# Fitting antibody loops to the acyl carrier protein MbtL

The surface that this antibody Fv covered on MbtL, an acyl carrier protein from Mycobacterium sp., was mostly helical and mixed hydrophobic side chains with polar and acidic ones. All structures and binding changes described here were computed, not measured.

Target sequence: MQTSNSESVSAALTEILRDDMNVDIRRVTRESRLIDDVGLDSVAFAVGMVAIEDRLGVALTEEDLLSCDTVGDLEAAIQAKVPSSPSGQ

Starting design: VH: EVQLVQSGAEVKKPGASVKVSCKASGYTFTKYIIHWVRQAPGQGLEWIGGIRPKNGKTKYRRKFQGRVTMTADTSTSTVYMELSSLRSEDTAVYYCTRGGWGVIYGYLDYWGQGTLVTVSS VL: DVQVTQSPSSLSASVGDRVTITCRSSQSTNPKVAKLFLSWYLHKPGKAPQLLIYGASNRASGVPDRFSGSGSGTDFTLTISSLQPEDFATYYCLQALQPPWTFGQGTKVEIK

Structure prediction before any mutation:
């Protein structure tokens, strides 16, 4: 159920937060608010979005971002756009 | 249908304060930052600062720090900019304009009509 | 503070000419990130500024096809492919990557 795509997106987002956005992920949970708790600004969002597109092939829209309040919301928005991979290709 | 409607022109003496209002409509007010930009006669555009209406968080250009206060009233979808200790060089047209948090592009897409503030003795 | 410098400061051109305005940022960052925060505006006396281009190359809604933008990193260009009489105005670039947000000094385009 949460095997390949879910684990891959969650792991990639964690790495992006840590490595590209310099977030201390040790205190970050899915309930952490992106702006109020994590402290992201527009530039940090742009860095993250570029990294998401580069690593996962997912381009989030402005509407997608406006709907995200928490880390969990952002992860769900990414998951919704990850293409289903044909198995055994 | 996004609209930003500003309060009318003001004439002030040096040392006074001015408070300009900017009423937003046609979008979810709390999802976008409101910025203030001015243009003095014969000069270019100058960013003053911005406010996030959702939480009242502000960022000001250093030269205005201590003289400018931006506030937001979510019940009326209105942002205010107050500039104190006015000088003749503060004479300008002041614009409110919309930008945002969570937007992957940085730009100012809708502008108020402008408010002329004249500072003269 | 990040400065952006426009070139030229002014120009005169005829209707139908191709016009190019450049904007150079004083600070280099990730080219893919920097372009997301570069935008172009048209400003006529007595009117509010109007967004033309965002994200370095995306036309805002309702902006004619003759306007295009390009660039990344520190060098950005606004092009008007065939100048029209209504295009005389002052053009500004804006870097919104790092506060304070800074406009270029403006490029005044005059129609001959």
């Amino acid at each position: 159920m949460q095997t390949s795509n879910s684990e891959s997106v969650s792991a990639a987002l964690t790495e992006i937060l840590r490595d590209d956005m310099n977030v201390d992920i040790r205190r970050v949970t899915r309930e952490s608010r992106l702006i109020d708790d994590v402290g992201l600004d527009s530039v940090a969002f742009a860095v993250g979005m570029v990294a998401i597109e580069d690593r996962l092939g997912v381009a989030l829209t402005e509407e997608d971002l406006l709907s995200c309040d928490t880390v969990g919301d952002l992860e769900a928005a990414i998951q919704a756009k990850v293409p289903s991979s044909p198995s055994g290709q | 249908e996004v609209q930003l409607v500003q309060s009318g022109a003001e004439v002030k003496k040096p040392g006074a304060s001015v408070k300009v209002s900017c009423k937003a409509s046609g979008y979810t007010f709390t999802k976008y930052i409101i910025h203030w930009v001015r243009q003095a006669p014969g000069q270019g555009l100058e960013w003053i600062g911005g406010i996030r209406p959702k939480n009242g968080k502000t960022k000001y250009r250093r030269k205005f720090q201590g003289r400018v206060t931006m506030t937001a009233d979510t019940s009326t979808s209105t942002v205010y900019m107050e500039l104190s200790s006015l000088r003749s060089e503060d004479t300008a047209v002041y614009y409110c304009t919309r930008g945002g948090w969570g937007v992957i592009y940085g730009y100012l897409d809708y502008w108020g009509q402008g408010t002329l503030v004249t500072v003269s003795s | 503070d990040v400065q952006v410098t426009q070139s030229p400061s002014s120009l005169s051109a005829s209707v139908g000419d191709r016009v190019t305005i450049t904007c150079r940022s004083s600070q280099s960052t990730n080219p893919k990130v920097a372009k997301l925060f570069l935008s172009w505006y048209l400003h006529k006396p007595g009117k509010a500024p109007q967004l033309l281009i965002y994200g370095a190359s995306n036309r805002a809604s309702g902006v004619p096809d003759r306007f295009s933008g390009s660039g990344s990193g520190t060098d950005f260009t606004l092009t008007i492919s065939s100048l029209q009489p209504e295009d005389f105005a002052t053009y500004y670039c804006l870097q919104a990557l790092q506060p304070p947000w800074t406009f270029g000094q403006g490029t005044k385009v005059e129609i001959k």

Numbering is sequential along each chain, with HC and LC marking the antibody's heavy and light chains. Each step made one or more replacements in the parent, the best design up to that point.

## The heavy-chain loops and CDR-L1

In step 1, the HC G102->P mutant was predicted to bind about as well as the parent, which was retained. The starting design had no reliable placement on MbtL, so its contacts were unknown. Proline, which restricts the backbone, lay against target L66 from within CDR-H3, but brought no evident advantage.

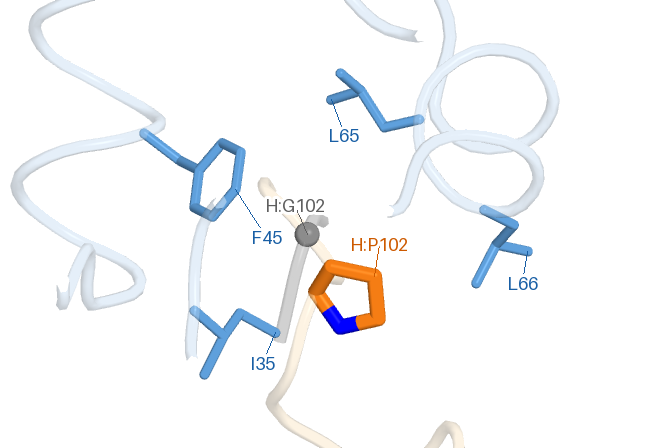
HC G102->P is shown with the old residue in gray, the new one in orange, and target I35, F45, L65 and L66 in blue. Each close-up shows one of several predicted models, with close polar atoms joined by dashes; the discussion ignores those that don't recur across predictions.

Following HC Y105->R/LC V33->L in step 2, the antibody was expected to bind less tightly, and both replacements were dropped. One exchanged a CDR-H3 ring for a positive charge, and the other enlarged a hydrophobic CDR-L1 side chain. Neither design settled into a clear pose, and the loss could not be assigned to either replacement.

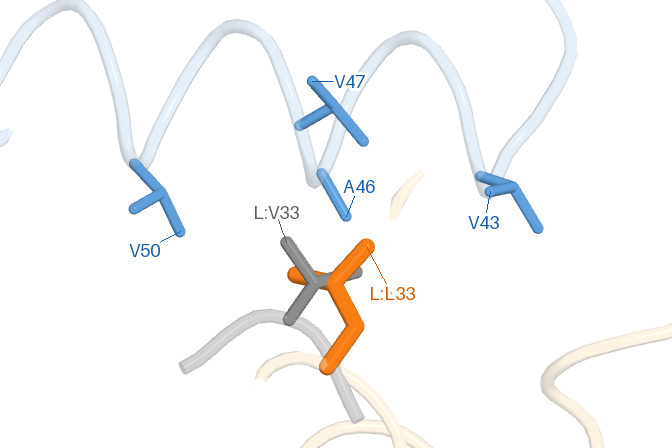
LC V33->L is shown beside target V43, A46, V47 and V50.

Step 3 made HC Y105->H, and the computed verdict was destabilizing for binding. Histidine offers a smaller, more polar ring, so tyrosine's broader surface may have mattered, although there were no trustworthy contacts to confirm it. Tyrosine stayed.

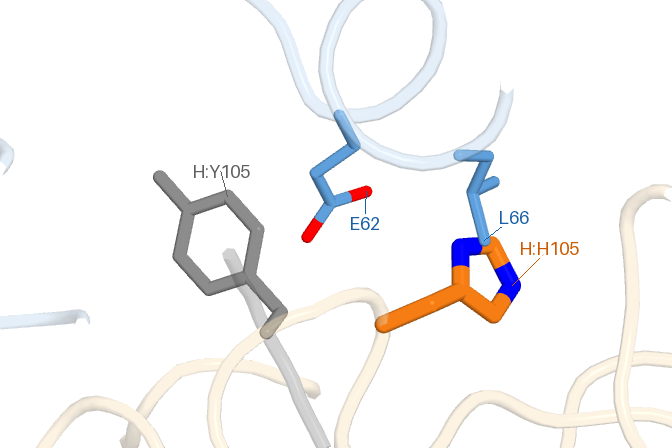
HC Y105->H is shown near target E62 and L66, with the old binder laid onto the new pose.

The HC R52->W mutant of step 4 was predicted to bind less avidly than the parent and was set aside. A flexible, positive side chain in CDR-H2 became a bulky aromatic one, but the uncertain poses left the decline unexplained.

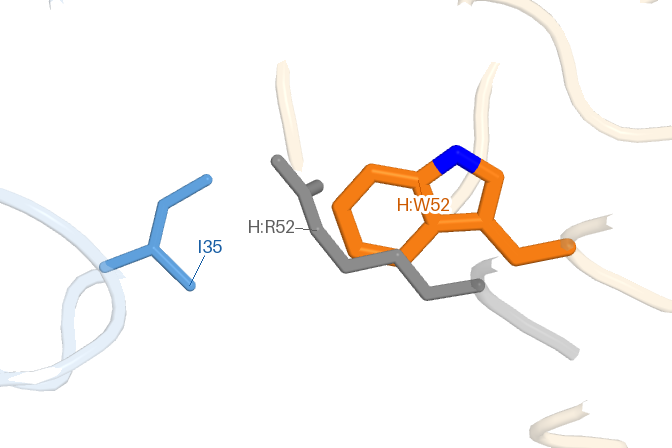
HC R52->W is shown with target I35.

After HC K31->H in step 5, the antibody was expected to bind about as tightly as the parent. Exchanging this CDR-H1 lysine for a mostly uncharged ring left the placement unresolved, and lysine was kept.

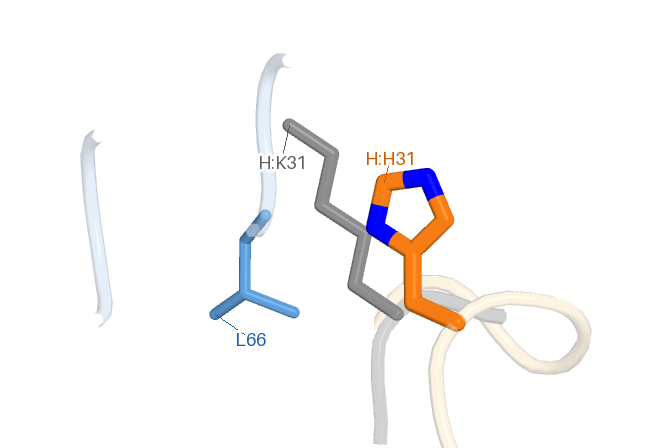
HC K31->H is shown with target L66.

Step 6, HC G102->I, was computed to be roughly neutral for binding, so the parent stood. Isoleucine reached a hydrophobic cluster of target I35, F45 and L65. As with proline at this position, a plausible nonpolar contact was not enough to improve the design.

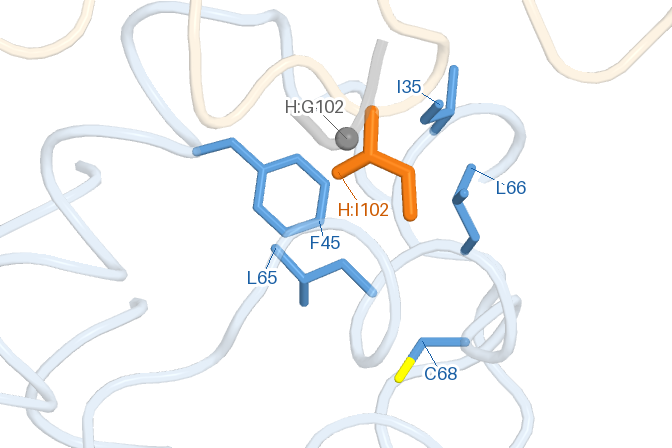
HC G102->I is shown among target I35, F45, L65, L66 and C68.

In step 7, the HC V103->R mutant was predicted to bind more avidly and became the parent. Valine's contacts had been undefined, whereas arginine rested against target I35, F45 and L65 and hydrogen-bonded to the backbone of target C68. Arginine combines a hydrocarbon stem with a tip that donates hydrogen bonds, which probably suited a hydrophobic patch bordered by exposed backbone.

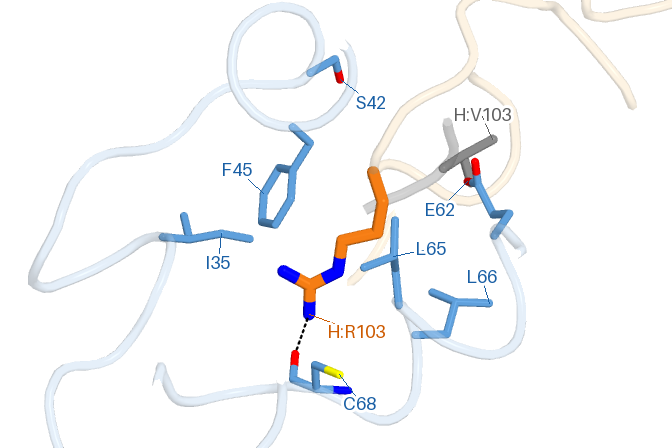
HC V103->R is shown with target I35, S42, F45, E62, L65, L66 and C68.

## CDR-L1 and the helical face

Following LC L36->F in step 8, the antibody was expected to bind more tightly, and phenylalanine was carried forward. Leucine had touched target A46, while the ring reached target M49 and V50, about a helical turn farther along. Its broad face may have covered these hydrophobic side chains more fully than leucine could.

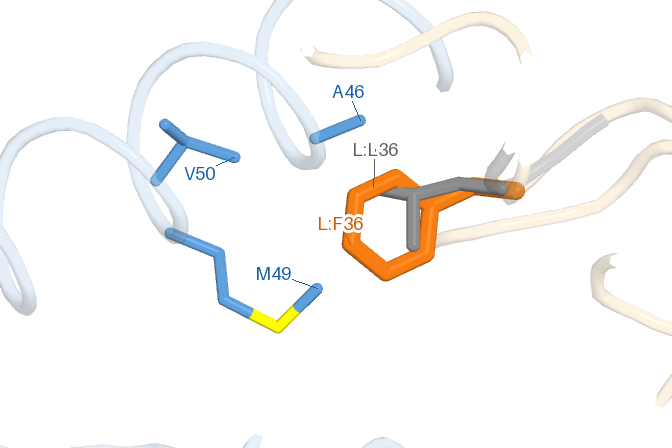
LC L36->F is shown beside target A46, M49 and V50.

For step 9, LC F37->L, the predicted verdict was strongly destabilizing for binding. Phenylalanine had covered target S42, V43 and A46, but leucine only grazed the first two, and LC L97 lost its contact with target V43. New contacts formed between HC Y32 and target L66, HC Y107 and target E62, and LC F36 and target A46. They apparently could not make up for the ring, so LC F37 stayed.

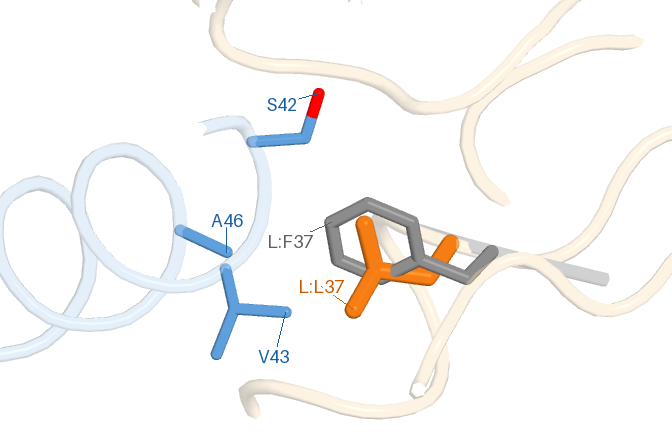
LC F37->L is shown beside target S42, V43 and A46.

## The heavy chain and the target's polar residues

The HC K54->E/HC G106->D mutant of step 10 was predicted to bind more avidly, and both replacements entered the parent. In CDR-H2, lysine had formed a salt bridge with target D36 while sitting close to the like charge of target R33. Glutamate made no persistent target contact. In CDR-H3, aspartate hydrogen-bonded to target S42, where glycine had lacked a steady partner. HC R103 also gained hydrogen bonds, from its own backbone to target E62 and to the backbone of target L65.

Relief of repulsion, the new bond to serine or a better-seated loop could each have contributed. Because the replacements came together, neither could be credited alone.

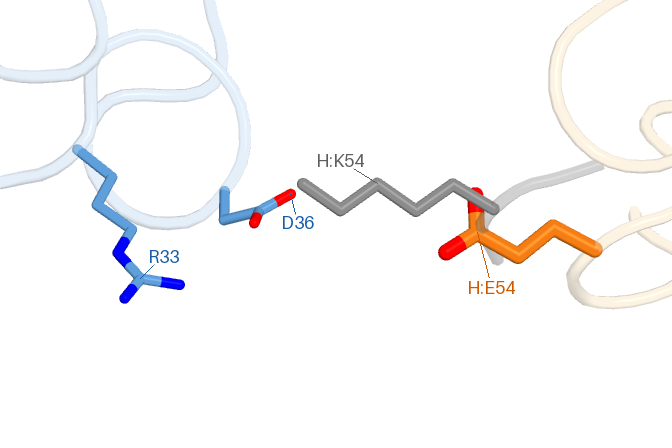
HC K54->E is shown with target R33 and D36.

After HC Y105->R in step 11, the antibody was expected to bind less tightly, and tyrosine remained. The ring had lain against target E62. Arginine might seem a natural partner for that acid, yet it contacted target L66 instead. HC R103 picked up target I35 and HC I104 picked up target L65, but both lost their backbone hydrogen bonds to target E62. Tyrosine may therefore have helped position the loop, a role that histidine perhaps also filled poorly.

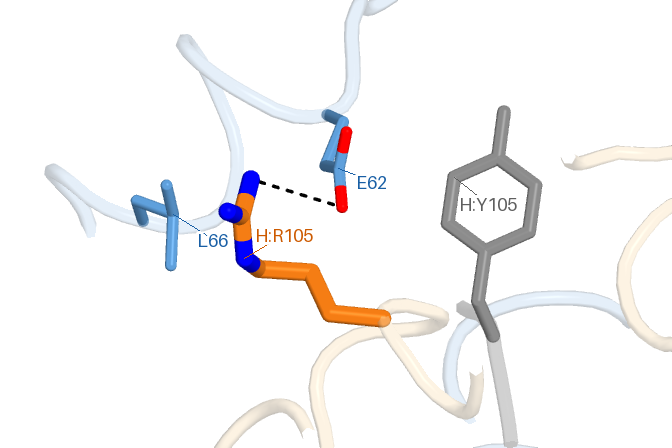
HC Y105->R is shown near target E62 and L66.

## The surface shared by CDR-H3 and the light chain

Step 12 made LC V33->R, which was computed to be strongly destabilizing for binding and was discarded. Valine had nestled against target A46 and V47, whereas the variant could not be placed reliably. A long, charged side chain was probably hard to accommodate against such small nonpolar residues.

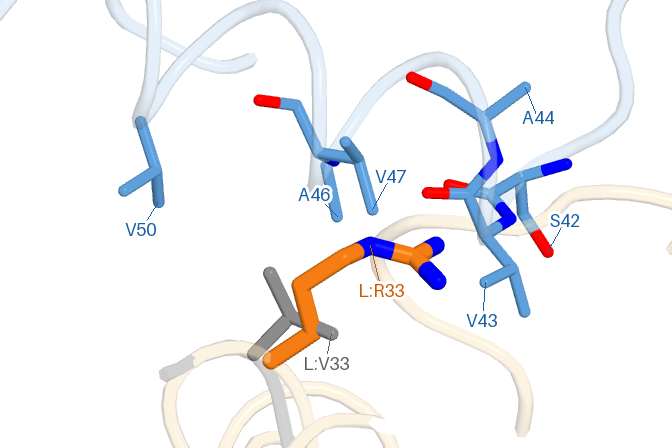
LC V33->R is shown near target S42, V43, A44, A46, V47 and V50, with the variant laid onto the parent's pose.

In step 13, the HC R103->V/LC F37->L mutant was predicted to bind far less avidly and was not kept. In the parent, arginine had contacted target F45, L65 and L66 alongside its hydrogen bonds, and phenylalanine had covered target S42, V43 and A46. The variant had no dependable pose. Both incoming residues had been the poorer choice in earlier single comparisons, so both likely contributed.

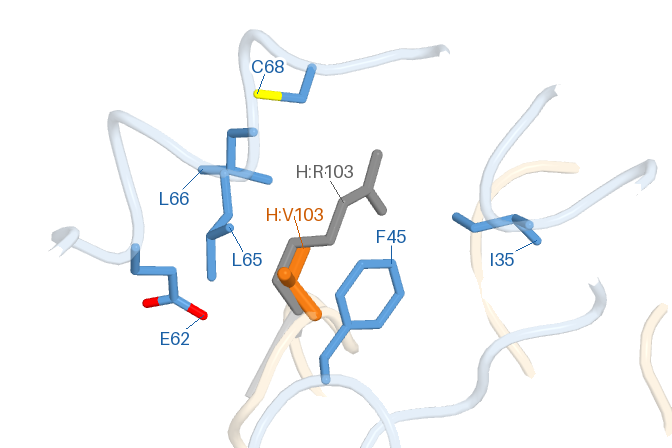
HC R103->V is shown with target I35, F45, E62, L65, L66 and C68.

Following LC F37->Y in step 14, the antibody was expected to bind much less tightly, and phenylalanine was retained. Tyrosine preserved the packing against target V43 and A46 and added hydrogen bonds to target S42, including its backbone. These contacts did not explain the loss. One possibility was that removing water from the hydroxyl cost more than the bonds returned.

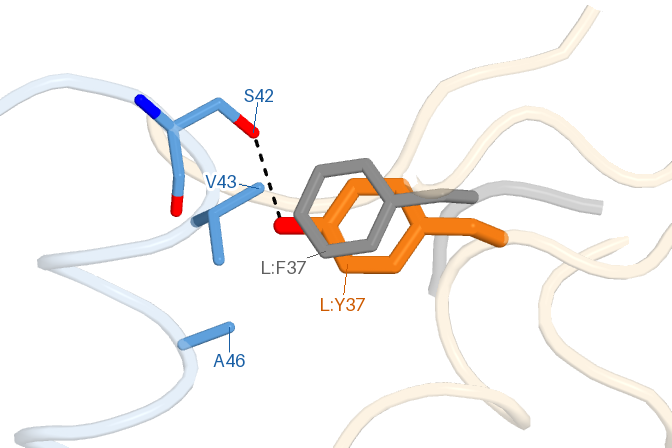
LC F37->Y is shown beside target S42, V43 and A46.

For step 15, HC R103->D, the modelled verdict was strongly destabilizing for binding, so arginine stayed. Aspartate gave up arginine's packing and hydrogen bonds and put a negative charge near target E62. HC I104 lost its backbone bond to that glutamate, while LC K32 and LC F36 lost their packing against target V50 and M49, respectively. Like valine, aspartate probably lacked the necessary reach, and here repulsion may have further unsettled both chains.

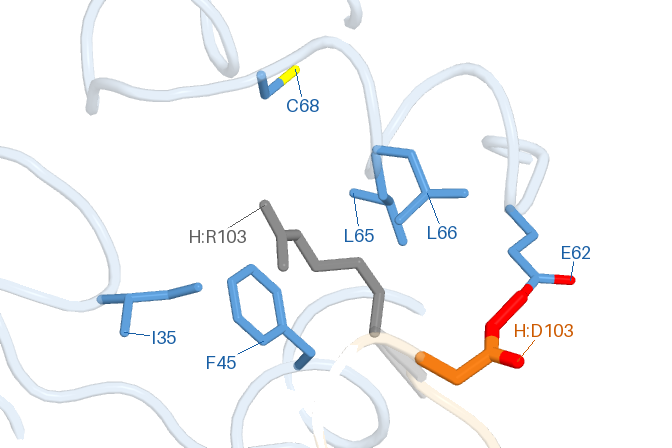
HC R103->D is shown with target I35, F45, E62, L65, L66 and C68.

The LC F36->L/LC L97->K mutant of step 16 was predicted to bind far less avidly and was set aside. Phenylalanine had rested on target A46 and M49, and the CDR-L3 leucine on target V43, but the variant's placement was uncertain. Leucine at LC 36 had already proved less favorable. Lysine beside a hydrophobic valine may have added a penalty, although it was never tested alone.

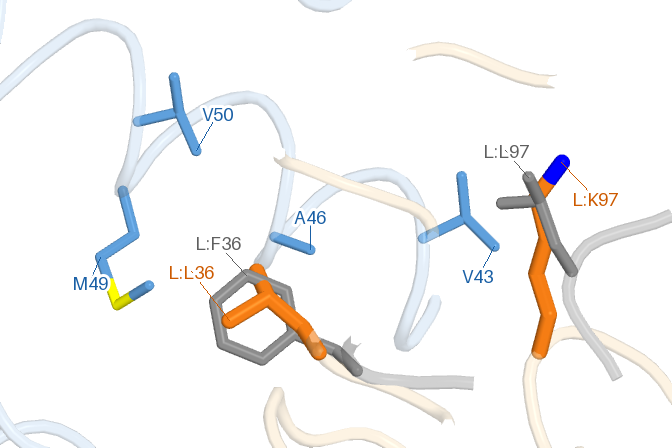
LC F36->L/LC L97->K is shown with target V43, A46, M49 and V50.

## The whole interface

The best design was the parent from step 10, carrying HC K54->E/HC V103->R/HC G106->D/LC L36->F. It was predicted to bind far better than the start, and its interface was modelled with moderate confidence.

Final design: VH: EVQLVQSGAEVKKPGASVKVSCKASGYTFTKYIIHWVRQAPGQGLEWIGGIRPENGKTKYRRKFQGRVTMTADTSTSTVYMELSSLRSEDTAVYYCTRGGWGRIYDYLDYWGQGTLVTVSS VL: DVQVTQSPSSLSASVGDRVTITCRSSQSTNPKVAKFFLSWYLHKPGKAPQLLIYGASNRASGVPDRFSGSGSGTDFTLTISSLQPEDFATYYCLQALQPPWTFGQGTKVEIK

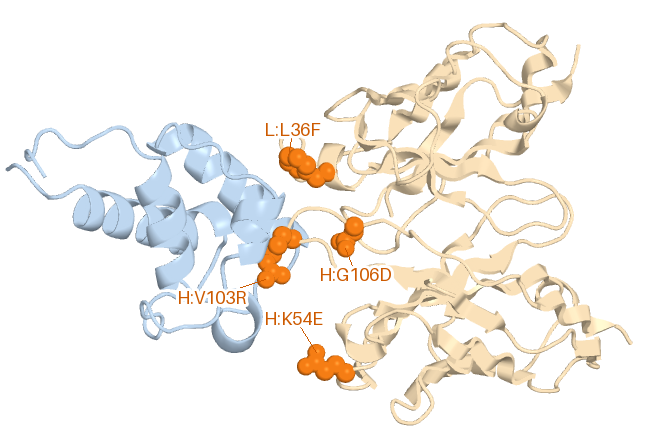
The final complex is shown with MbtL in pale blue, the antibody in pale orange, and side chains that differ from the start as orange spheres.

The predictions favored an interface carried by CDR-H3 and CDR-L1. In the heavy chain, they preferred a long, hydrogen-bonding arginine at HC 103 against target F45, L65 and L66, and tyrosine at HC 105 against target E62. Hydrophobic HC I104 covered target F45, A46 and M49, and the loop backbone bonded to target E62. Acidic HC E54 and HC D106 were favored as a pair, with only the aspartate making a steady contact, at target S42.

In the light chain, the predictions favored nonpolar coverage of the helix from target S42 to V50: compact valine at LC 33 and phenylalanines at LC 36 and LC 37. LC L97 added packing against target V43, and LC K32, which was never varied, formed a salt bridge with target D54.

The predictions argued against short or acidic residues at HC 103, histidine or arginine at HC 105, tryptophan at HC 52 and a long positive side chain at LC 33. At LC 37, they strongly disfavored both exchanging the ring for leucine and adding a hydroxyl, even one that made new hydrogen bonds.